The target is an ArsR-type helix-turn-helix protein from Pseudomonadota, a member of a family of DNA-binding regulators.

Target sequence: MNADEMDAVFAALASEPRRRILDVLKKEPGCNVNRVAEFFDEMGRVAVLKHIDVLEAANLVISEKSGRERLLWFNPVPVHMIYDRWTTEFSAVWAGKLARMKYRLESAPIPIATKKRGASRG

The binder is a 92-residue miniprotein with this starting sequence: SIEEAYRRFEREAYEVIELLEEVNELINRLLRDSPERREEYLAARRESNEILDRFERFVWFGRELLASEEDREVQEFFDEMDRRHREILENQ

The two are predicted to dock like this:
């Protein structure tokens, strides 16, 4: 997933109504737009459609035309791709750096002649 | 699944925040107890604070990706990460 695609996913998920739409689709996969709109008292079908269009553009929703209806599914692939990237960066890089830093600080007991910091941060 | 992603994020976040807390407490003690090496400990502080800033961003992204308004347990986890991050900074 490239940077533009990642930005689109983050932008789409920054909206509480859009996250609620995804929750509905997780519980009722393949439901139509009217069914999704039934879960919202505060906005009508047109507003729900606009949110669905944003989610589909971010590849978080897959739609399929069936007759005159537009059927909708949550697509979790972009969420998993971002999660895998975040988890790898967290556990492999920053936890390791912190553990190494702690070890260096605990292992430098000579107060008399020590005058230089560690040469490597890694 | 979303639930699997959340549980993995939760485990990883606890690991990182606990290490951040340990490192920052150690640096606080070293700065207090060994002022002759102040420059070395302040350099370590700058490095750990860079990681703390990135951790805060990961928590923010995790909340946006994995939290729902109706799941109080998940919301409380993210609130806890925010609180512990803030406490580290306040105790420096």
């Amino acid at each position: 997933m490239n940077a533009d695609e990642m930005d689109a996913v983050f932008a789409a998920l920054a909206s509480e109504p859009r996250r609620r739409i995804l929750d509905v689709l997780k519980k009722e996969p393949g439901c139509n737009v009217n069914r999704v709109a039934e879960f919202f008292d505060e906005m009508g079908r047109v507003a729900v459609l606009k949110h669905i269009d944003v989610l589909e553009a971010a590849n978080l929703v897959i739609s399929e035309k069936s007759g005159r209806e537009r059927l909708l599914w949550f697509n979790p692939v972009p969420v998993h791709m971002i999660y895998d990237r975040w988890t790898t960066e967290f556990s492999a890089v920053w936890a390791g750096k912190l553990a190494r830093m702690k070890y260096r600080l605990e292992s430098a007991p000579i107060p008399i002649a020590t005058k230089k910091r560690g040469a490597s941060r890694g | 699944s979303i639930e699997e992603a959340y549980r993995r994020f939760e485990r990883e976040a606890y690991e990182v925040i606990e290490l951040l807390e340990e490192v920052n407490e150690l640096i606080n003690r070293l700065l207090r107890d060994s002022p002759e090496r102040r420059e070395e400990y302040l350099a370590a502080r700058r490095e750990s604070n860079e990681i703390l800033d990135r951790f805060e961003r990961f928590v923010w992204f995790g909340r946006e990706l994995l939290a729902s308004e109706e799941d109080r347990e998940v919301q409380e986890f993210f609130d806890e990460m925010d609180r512990r991050h803030r406490e580290i900074l306040e105790n420096q």

The site is mostly helical, combining the target's N-terminal region, from D7 to K27, with a long stretch from F74 to P109. The starting binder lays its first two helices along the latter, against hydrophobic target residues such as W94, L98, M101 and L105.

All structures and binding effects here are computed, and none has been tested experimentally. Each step makes one or more swaps in the incumbent, the best binder so far, and is judged against it.

## Step 1: L26S+A67I

Problem: What happens with L26S+A67I, in helix 1 and a loop?

Solution: The pair is predicted to diminish binding and is dropped. Binder L26 rests against target K102 and L105, while binder A67 has no steady partner. The variant cannot be placed reliably on the target, so its contacts are unknown. Losing leucine's hydrophobic surface is a plausible cause, but the swaps are not separated.

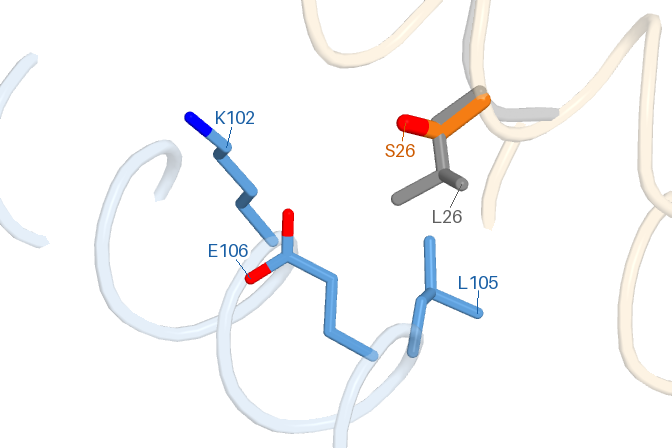
L26S laid onto the earlier pose, with the old side chain gray, the new one orange, and target K102, L105 and E106 blue. The close-ups each come from a single predicted structure, whose polar contacts are dashed; the text counts only contacts that most of the models share.

## Step 2: F55L

Problem: Does F55L, removing an aromatic ring from helix 2, matter?

Solution: Predicted affinity is about the same, so the incumbent stays. The phenylalanine has no consistent target contact, and leucine only grazes target W94. Binder V23 also loses touch with target L98, at no evident cost.

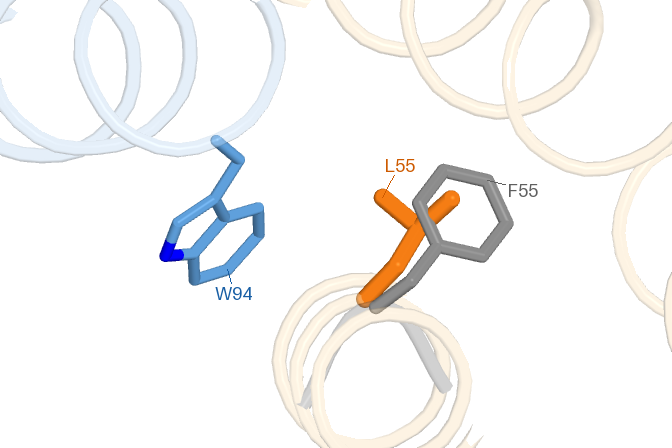
F55L beside target W94, with the old binder laid onto the new pose.

## Step 3: E47R

Problem: How does the charge reversal E47R in helix 2 fare?

Solution: The calculation shows no real preference, and the swap is not kept. Glutamate lies against target M101, whereas arginine just brushes it. Neither forms a salt bridge here, which may explain why the charge matters so little.

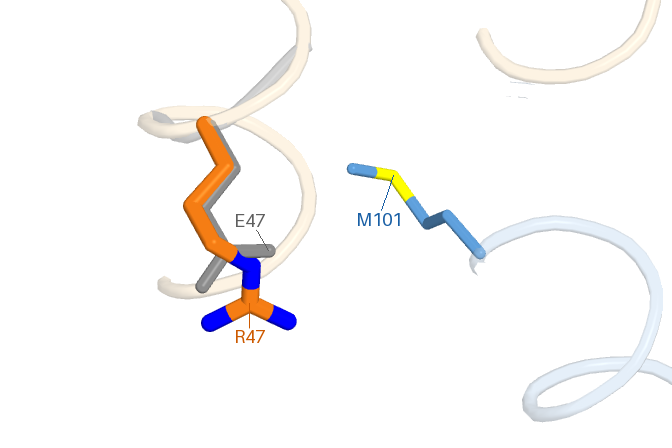
E47R beside target M101, with the old binder laid onto the new pose.

## Step 4: F61V+E64M

Problem: What does F61V+E64M do near the end of helix 2?

Solution: Predicted affinity increases greatly, making this the incumbent. Binder F61 leans on target F10 and W86, while the smaller valine meets V79 and Y83 instead. Binder E64 has no steady contact, but methionine settles against target K26 and F74, with a backbone hydrogen bond to K26.

Nearby, binder E56 gains a salt bridge to target R19, and binder R57 and W60 reach target L13 and L22, respectively. Less bulk at 61 and a flexible hydrophobic chain at 64 may let the helix sit against the target's N-terminal region, though neither swap can take the credit alone.

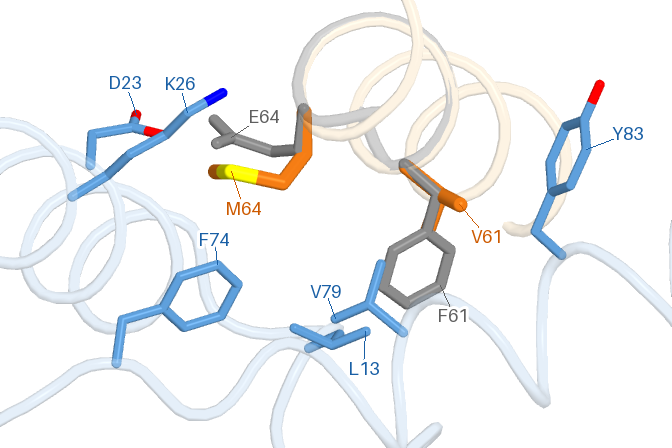
F61V+E64M among target K26, F74, V79 and Y83, with the old binder laid onto the new pose.

## Step 5: Y14R+E15T

Problem: What comes of Y14R+E15T, neighbors in helix 1?

Solution: The predicted effect is neutral, leaving the incumbent in place. Binder position 14 has no lasting target contact as tyrosine or arginine. At 15, the shorter threonine keeps only a trace of glutamate's contact with target A95, which seems to contribute little.

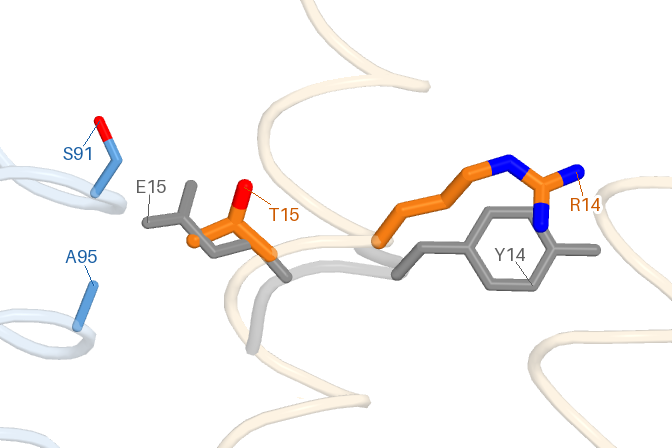
Y14R+E15T with target S91 and A95.

## Step 6: R57V

Problem: How does helix 2 respond to R57V, trading a long charged side chain for a short nonpolar one?

Solution: The swap is predicted to boost binding strongly and is carried forward. Arginine hydrogen-bonds to the backbone of target F10 and touches L13, A14 and W86. Valine gives up that bond and nestles against F10, L13 and A14. This hydrophobic patch probably suits a compact side chain that covers it without burying a charge.

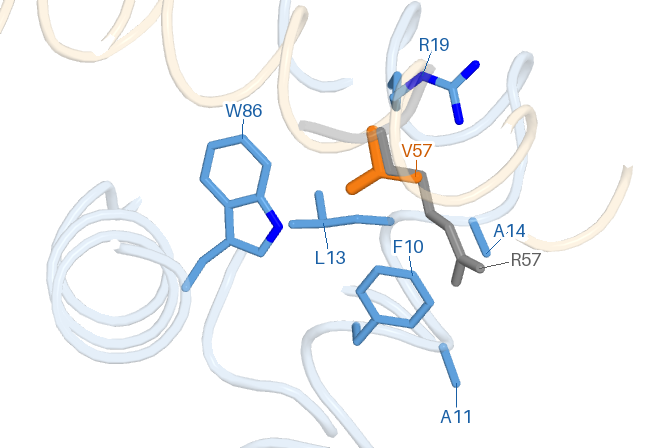
R57V among target F10, L13, A14 and W86.

## Step 7: L26E+E36D

Problem: What is the effect of L26E+E36D, in helix 1 and a loop?

Solution: Predicted affinity decreases, and the incumbent holds. Binder L26 covers target L105, but glutamate only skims L105 and E106. Binder position 36 has no steady contact in either form. That makes L26E the likelier cause, since it sacrifices hydrophobic contact and brings two negative charges together.

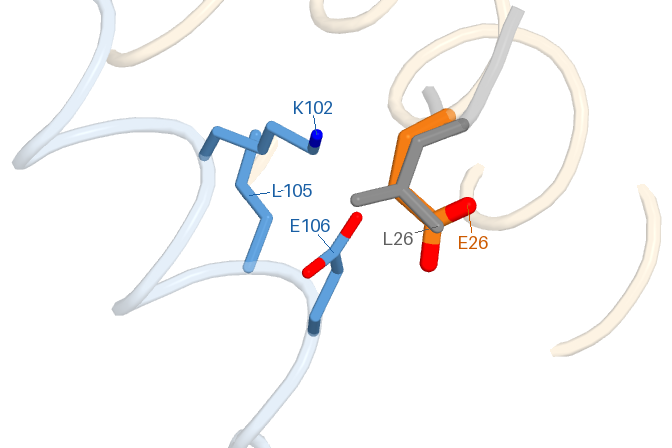
L26E near target K102, L105 and E106.

## Step 8: V57Y+L65Q

Problem: Where does V57Y+L65Q, both in helix 2, leave the design?

Solution: The pair is heavily disfavored by the calculation and is discarded. Tyrosine keeps valine's target partners, adds R19 and W86, and hydrogen-bonds to the F10 backbone. Glutamine loses leucine's contact with target V79 but hydrogen-bonds to H80. Farther away, binder V23, A44 and F58 lose target L98, M101 and W94, respectively, so the local gains may come at the expense of the overall fit.

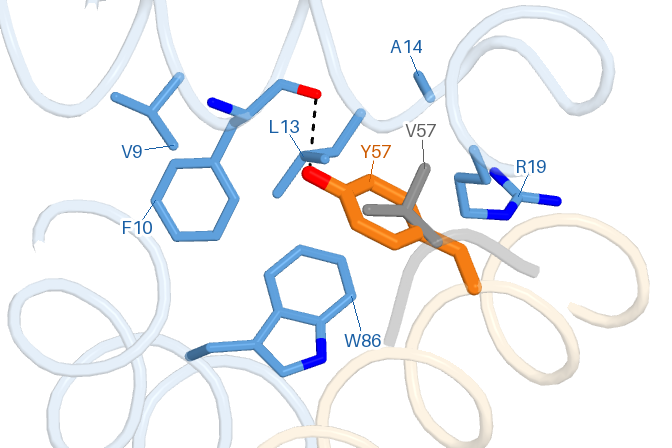
V57Y among target F10, L13, A14, R19 and W86.

## Step 9: L65N

Problem: What about a polar swap at 65 on its own, L65N?

Solution: Predicted binding hardly moves, and leucine stays. Like glutamine, asparagine loses target V79, keeps H80 and Y83, and hydrogen-bonds to H80, perhaps an even trade. This points toward V57Y as the trouble in step 8, although asparagine is an imperfect stand-in for glutamine.

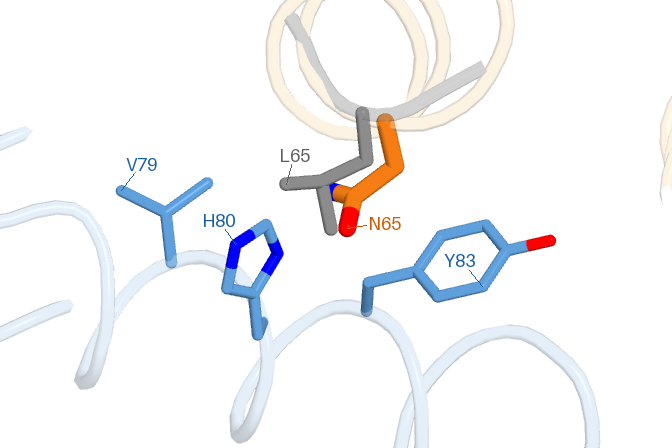
L65N beside target V79, H80 and Y83.

## Step 10: L20R

Problem: What follows from L20R, which adds a charge to helix 1?

Solution: The predicted effect is strongly negative, so the swap is rejected. Both side chains touch target L98, but arginine likely pays for bringing its charge to a hydrophobic surface. Other contacts shift too: binder V23 loses target K102, and binder F58 loses target W94.

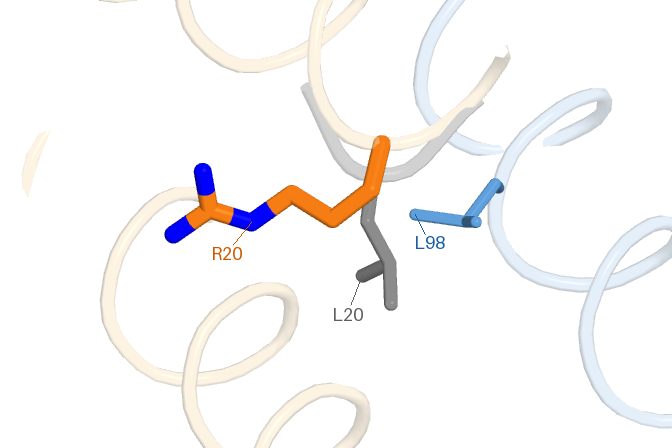
L20R beside target L98.

## Step 11: E47W+R54W

Problem: How do two tryptophans in helix 2, E47W+R54W, perform?

Solution: Predicted affinity decreases sharply, and neither is kept. In the incumbent, binder E47 touches target M101 and forms a salt bridge with R104. Tryptophan trades that bridge for contact with target K97 and L98. Binder position 54 meets target F10 and W94 either way, while binder V23 and F58 lose contacts. The large rings may crowd their neighbors, but the blame cannot be divided.

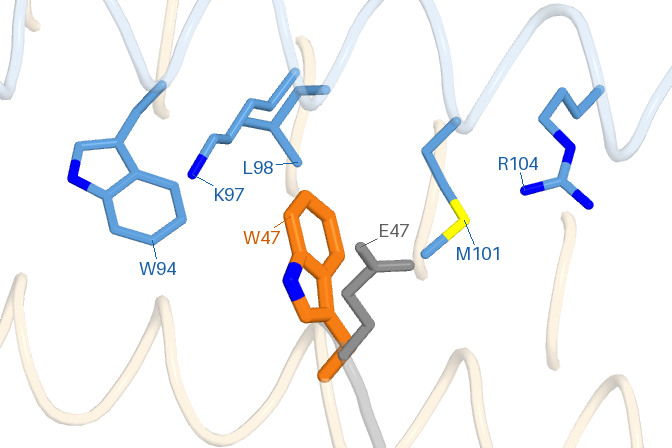
E47W among target K97, L98, M101 and R104.

## Step 12: M64Q

Problem: Does M64Q, a polar swap of similar length in helix 2, make a difference?

Solution: The calculation rates the two about equally, so methionine remains. Glutamine replaces packing against target K26 and F74 with a hydrogen bond to K26. This spot apparently accepts either kind of interaction.

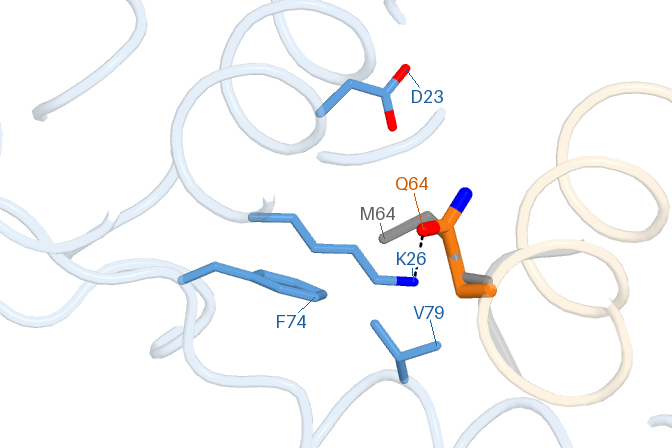
M64Q near target K26 and F74.

## Step 13: F58I

Problem: What does F58I, from an aromatic ring to a branched chain, do in helix 2?

Solution: It is favored by the calculation and becomes the incumbent. Isoleucine retains target F10, W86 and W94 while letting go of I82. In helix 1, binder E12 and V16 now reach target W86, and binder R8 hydrogen-bonds to the backbone of target T87. The smaller side chain plausibly lets both helices close around W86.

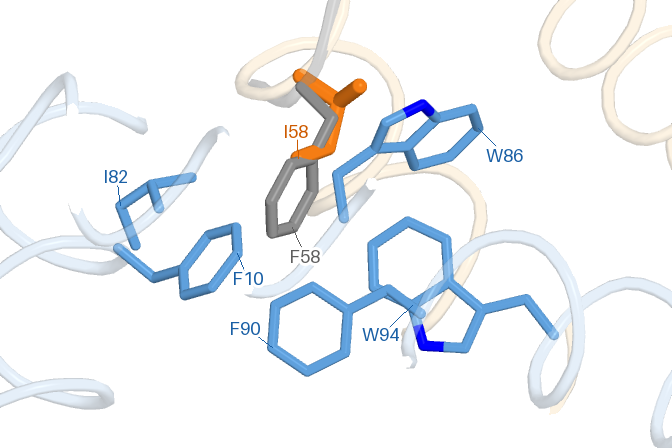
F58I among target F10, I82, W86, F90 and W94.

## Step 14: E56H+V57M

Problem: What results from the adjacent helix 2 swaps E56H+V57M?

Solution: Together they are predicted to diminish binding greatly, and the incumbent stands. Histidine replaces binder E56's salt bridge and packing against target R19 with a hydrogen bond. Methionine touches target F10 and L13, just as valine does. The lost charge pair, the longer side chain at 57, or both could be responsible.

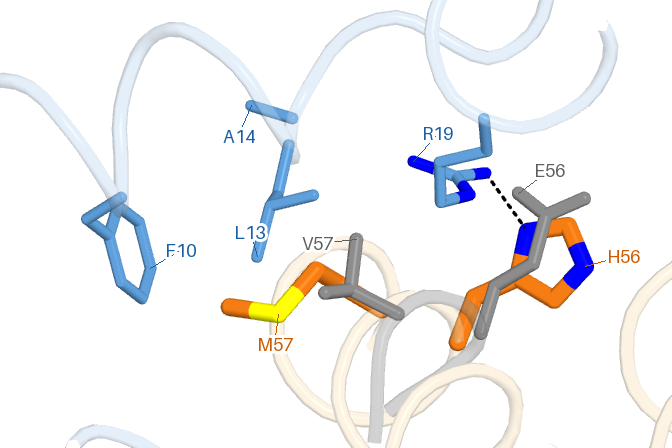
E56H+V57M near target F10, L13, A14 and R19.

## Step 15: A44M

Problem: How does a longer side chain early in helix 2, A44M, compare?

Solution: Predicted affinity is essentially unchanged, so alanine stays. Methionine keeps target M101 and L105 and adds R104, while binder L30, E36 and R37 pick up contacts toward the target's C-terminus. Binder L19 loses target A99. The contacts do not explain why the additions bring no benefit.

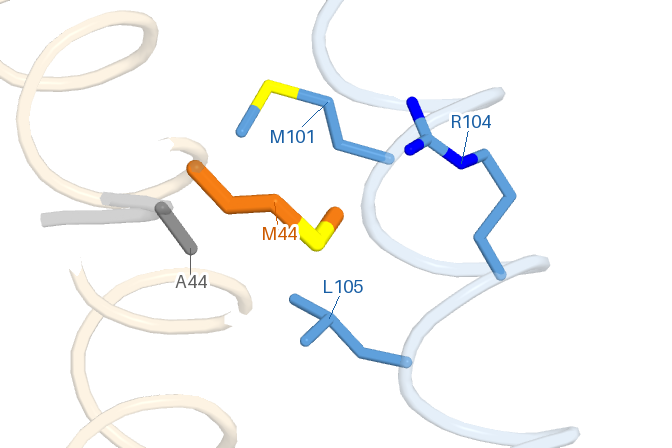
A44M beside target M101, R104 and L105.

## Step 16: E15T

Problem: What does E15T in helix 1 do without Y14R?

Solution: The predicted effect is negligible, and the swap is left out. As in step 5, threonine scarcely reaches target A95, which glutamate lies against. This again suggests a minor contact.

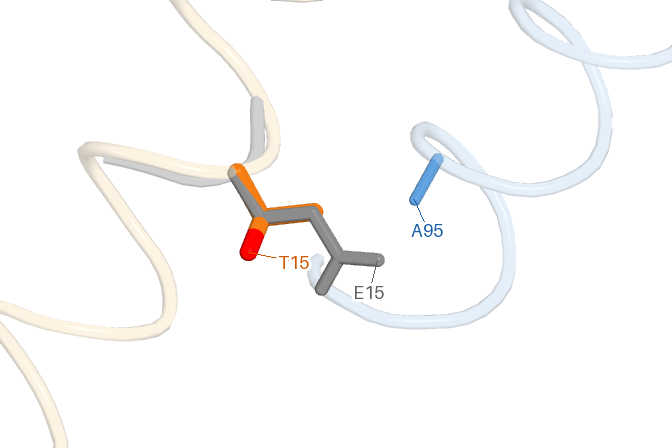
E15T beside target A95.

## What the target wants

The best design carries R57V+F58I+F61V+E64M. The calculation favors it by a wide margin over the start and models its interface with confidence.

Final sequence: SIEEAYRRFEREAYEVIELLEEVNELINRLLRDSPERREEYLAARRESNEILDRFEVIVWVGRMLLASEEDREVQEFFDEMDRRHREILENQ

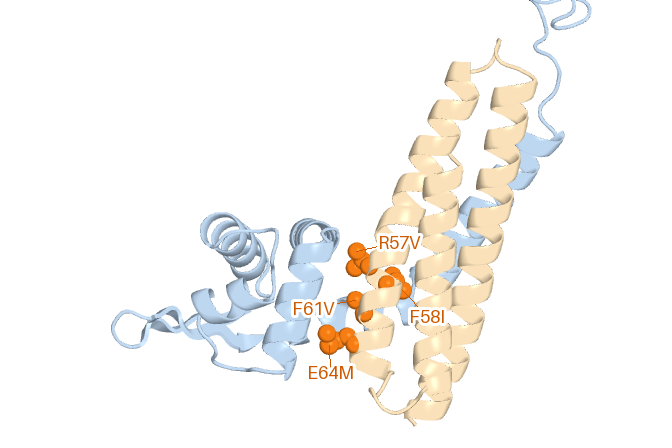
The final complex, with the target pale blue, the binder pale orange, and side chains that differ from the start as orange spheres.

Along helix 1, the predictions favor a hydrophobic face, with binder L20 on target L98 and binder L26 on target L105. A charge at 20 is strongly disfavored, and both paired swaps that make 26 polar also fare worse.

Along helix 2, they favor compact, branched hydrophobic side chains: binder V57 on target F10 and L13, binder I58 on target F10, W86 and W94, and binder V61 on target V79 and Y83. The evidence for V61 is shared with binder position 64, where methionine or glutamine can engage target K26. Binder E56, paired with target R19, looks worth preserving, while binder positions 14, 15, 44, 55 and 65 tolerate at least one alternative.

The predictions argue against added bulk at the core of the interface. Variants with tyrosine or methionine at binder position 57, or tryptophans at 47 and 54, fall far behind, though each involves two swaps. In these models, the target prefers modest nonpolar side chains that leave room for both binder helices to lie against it.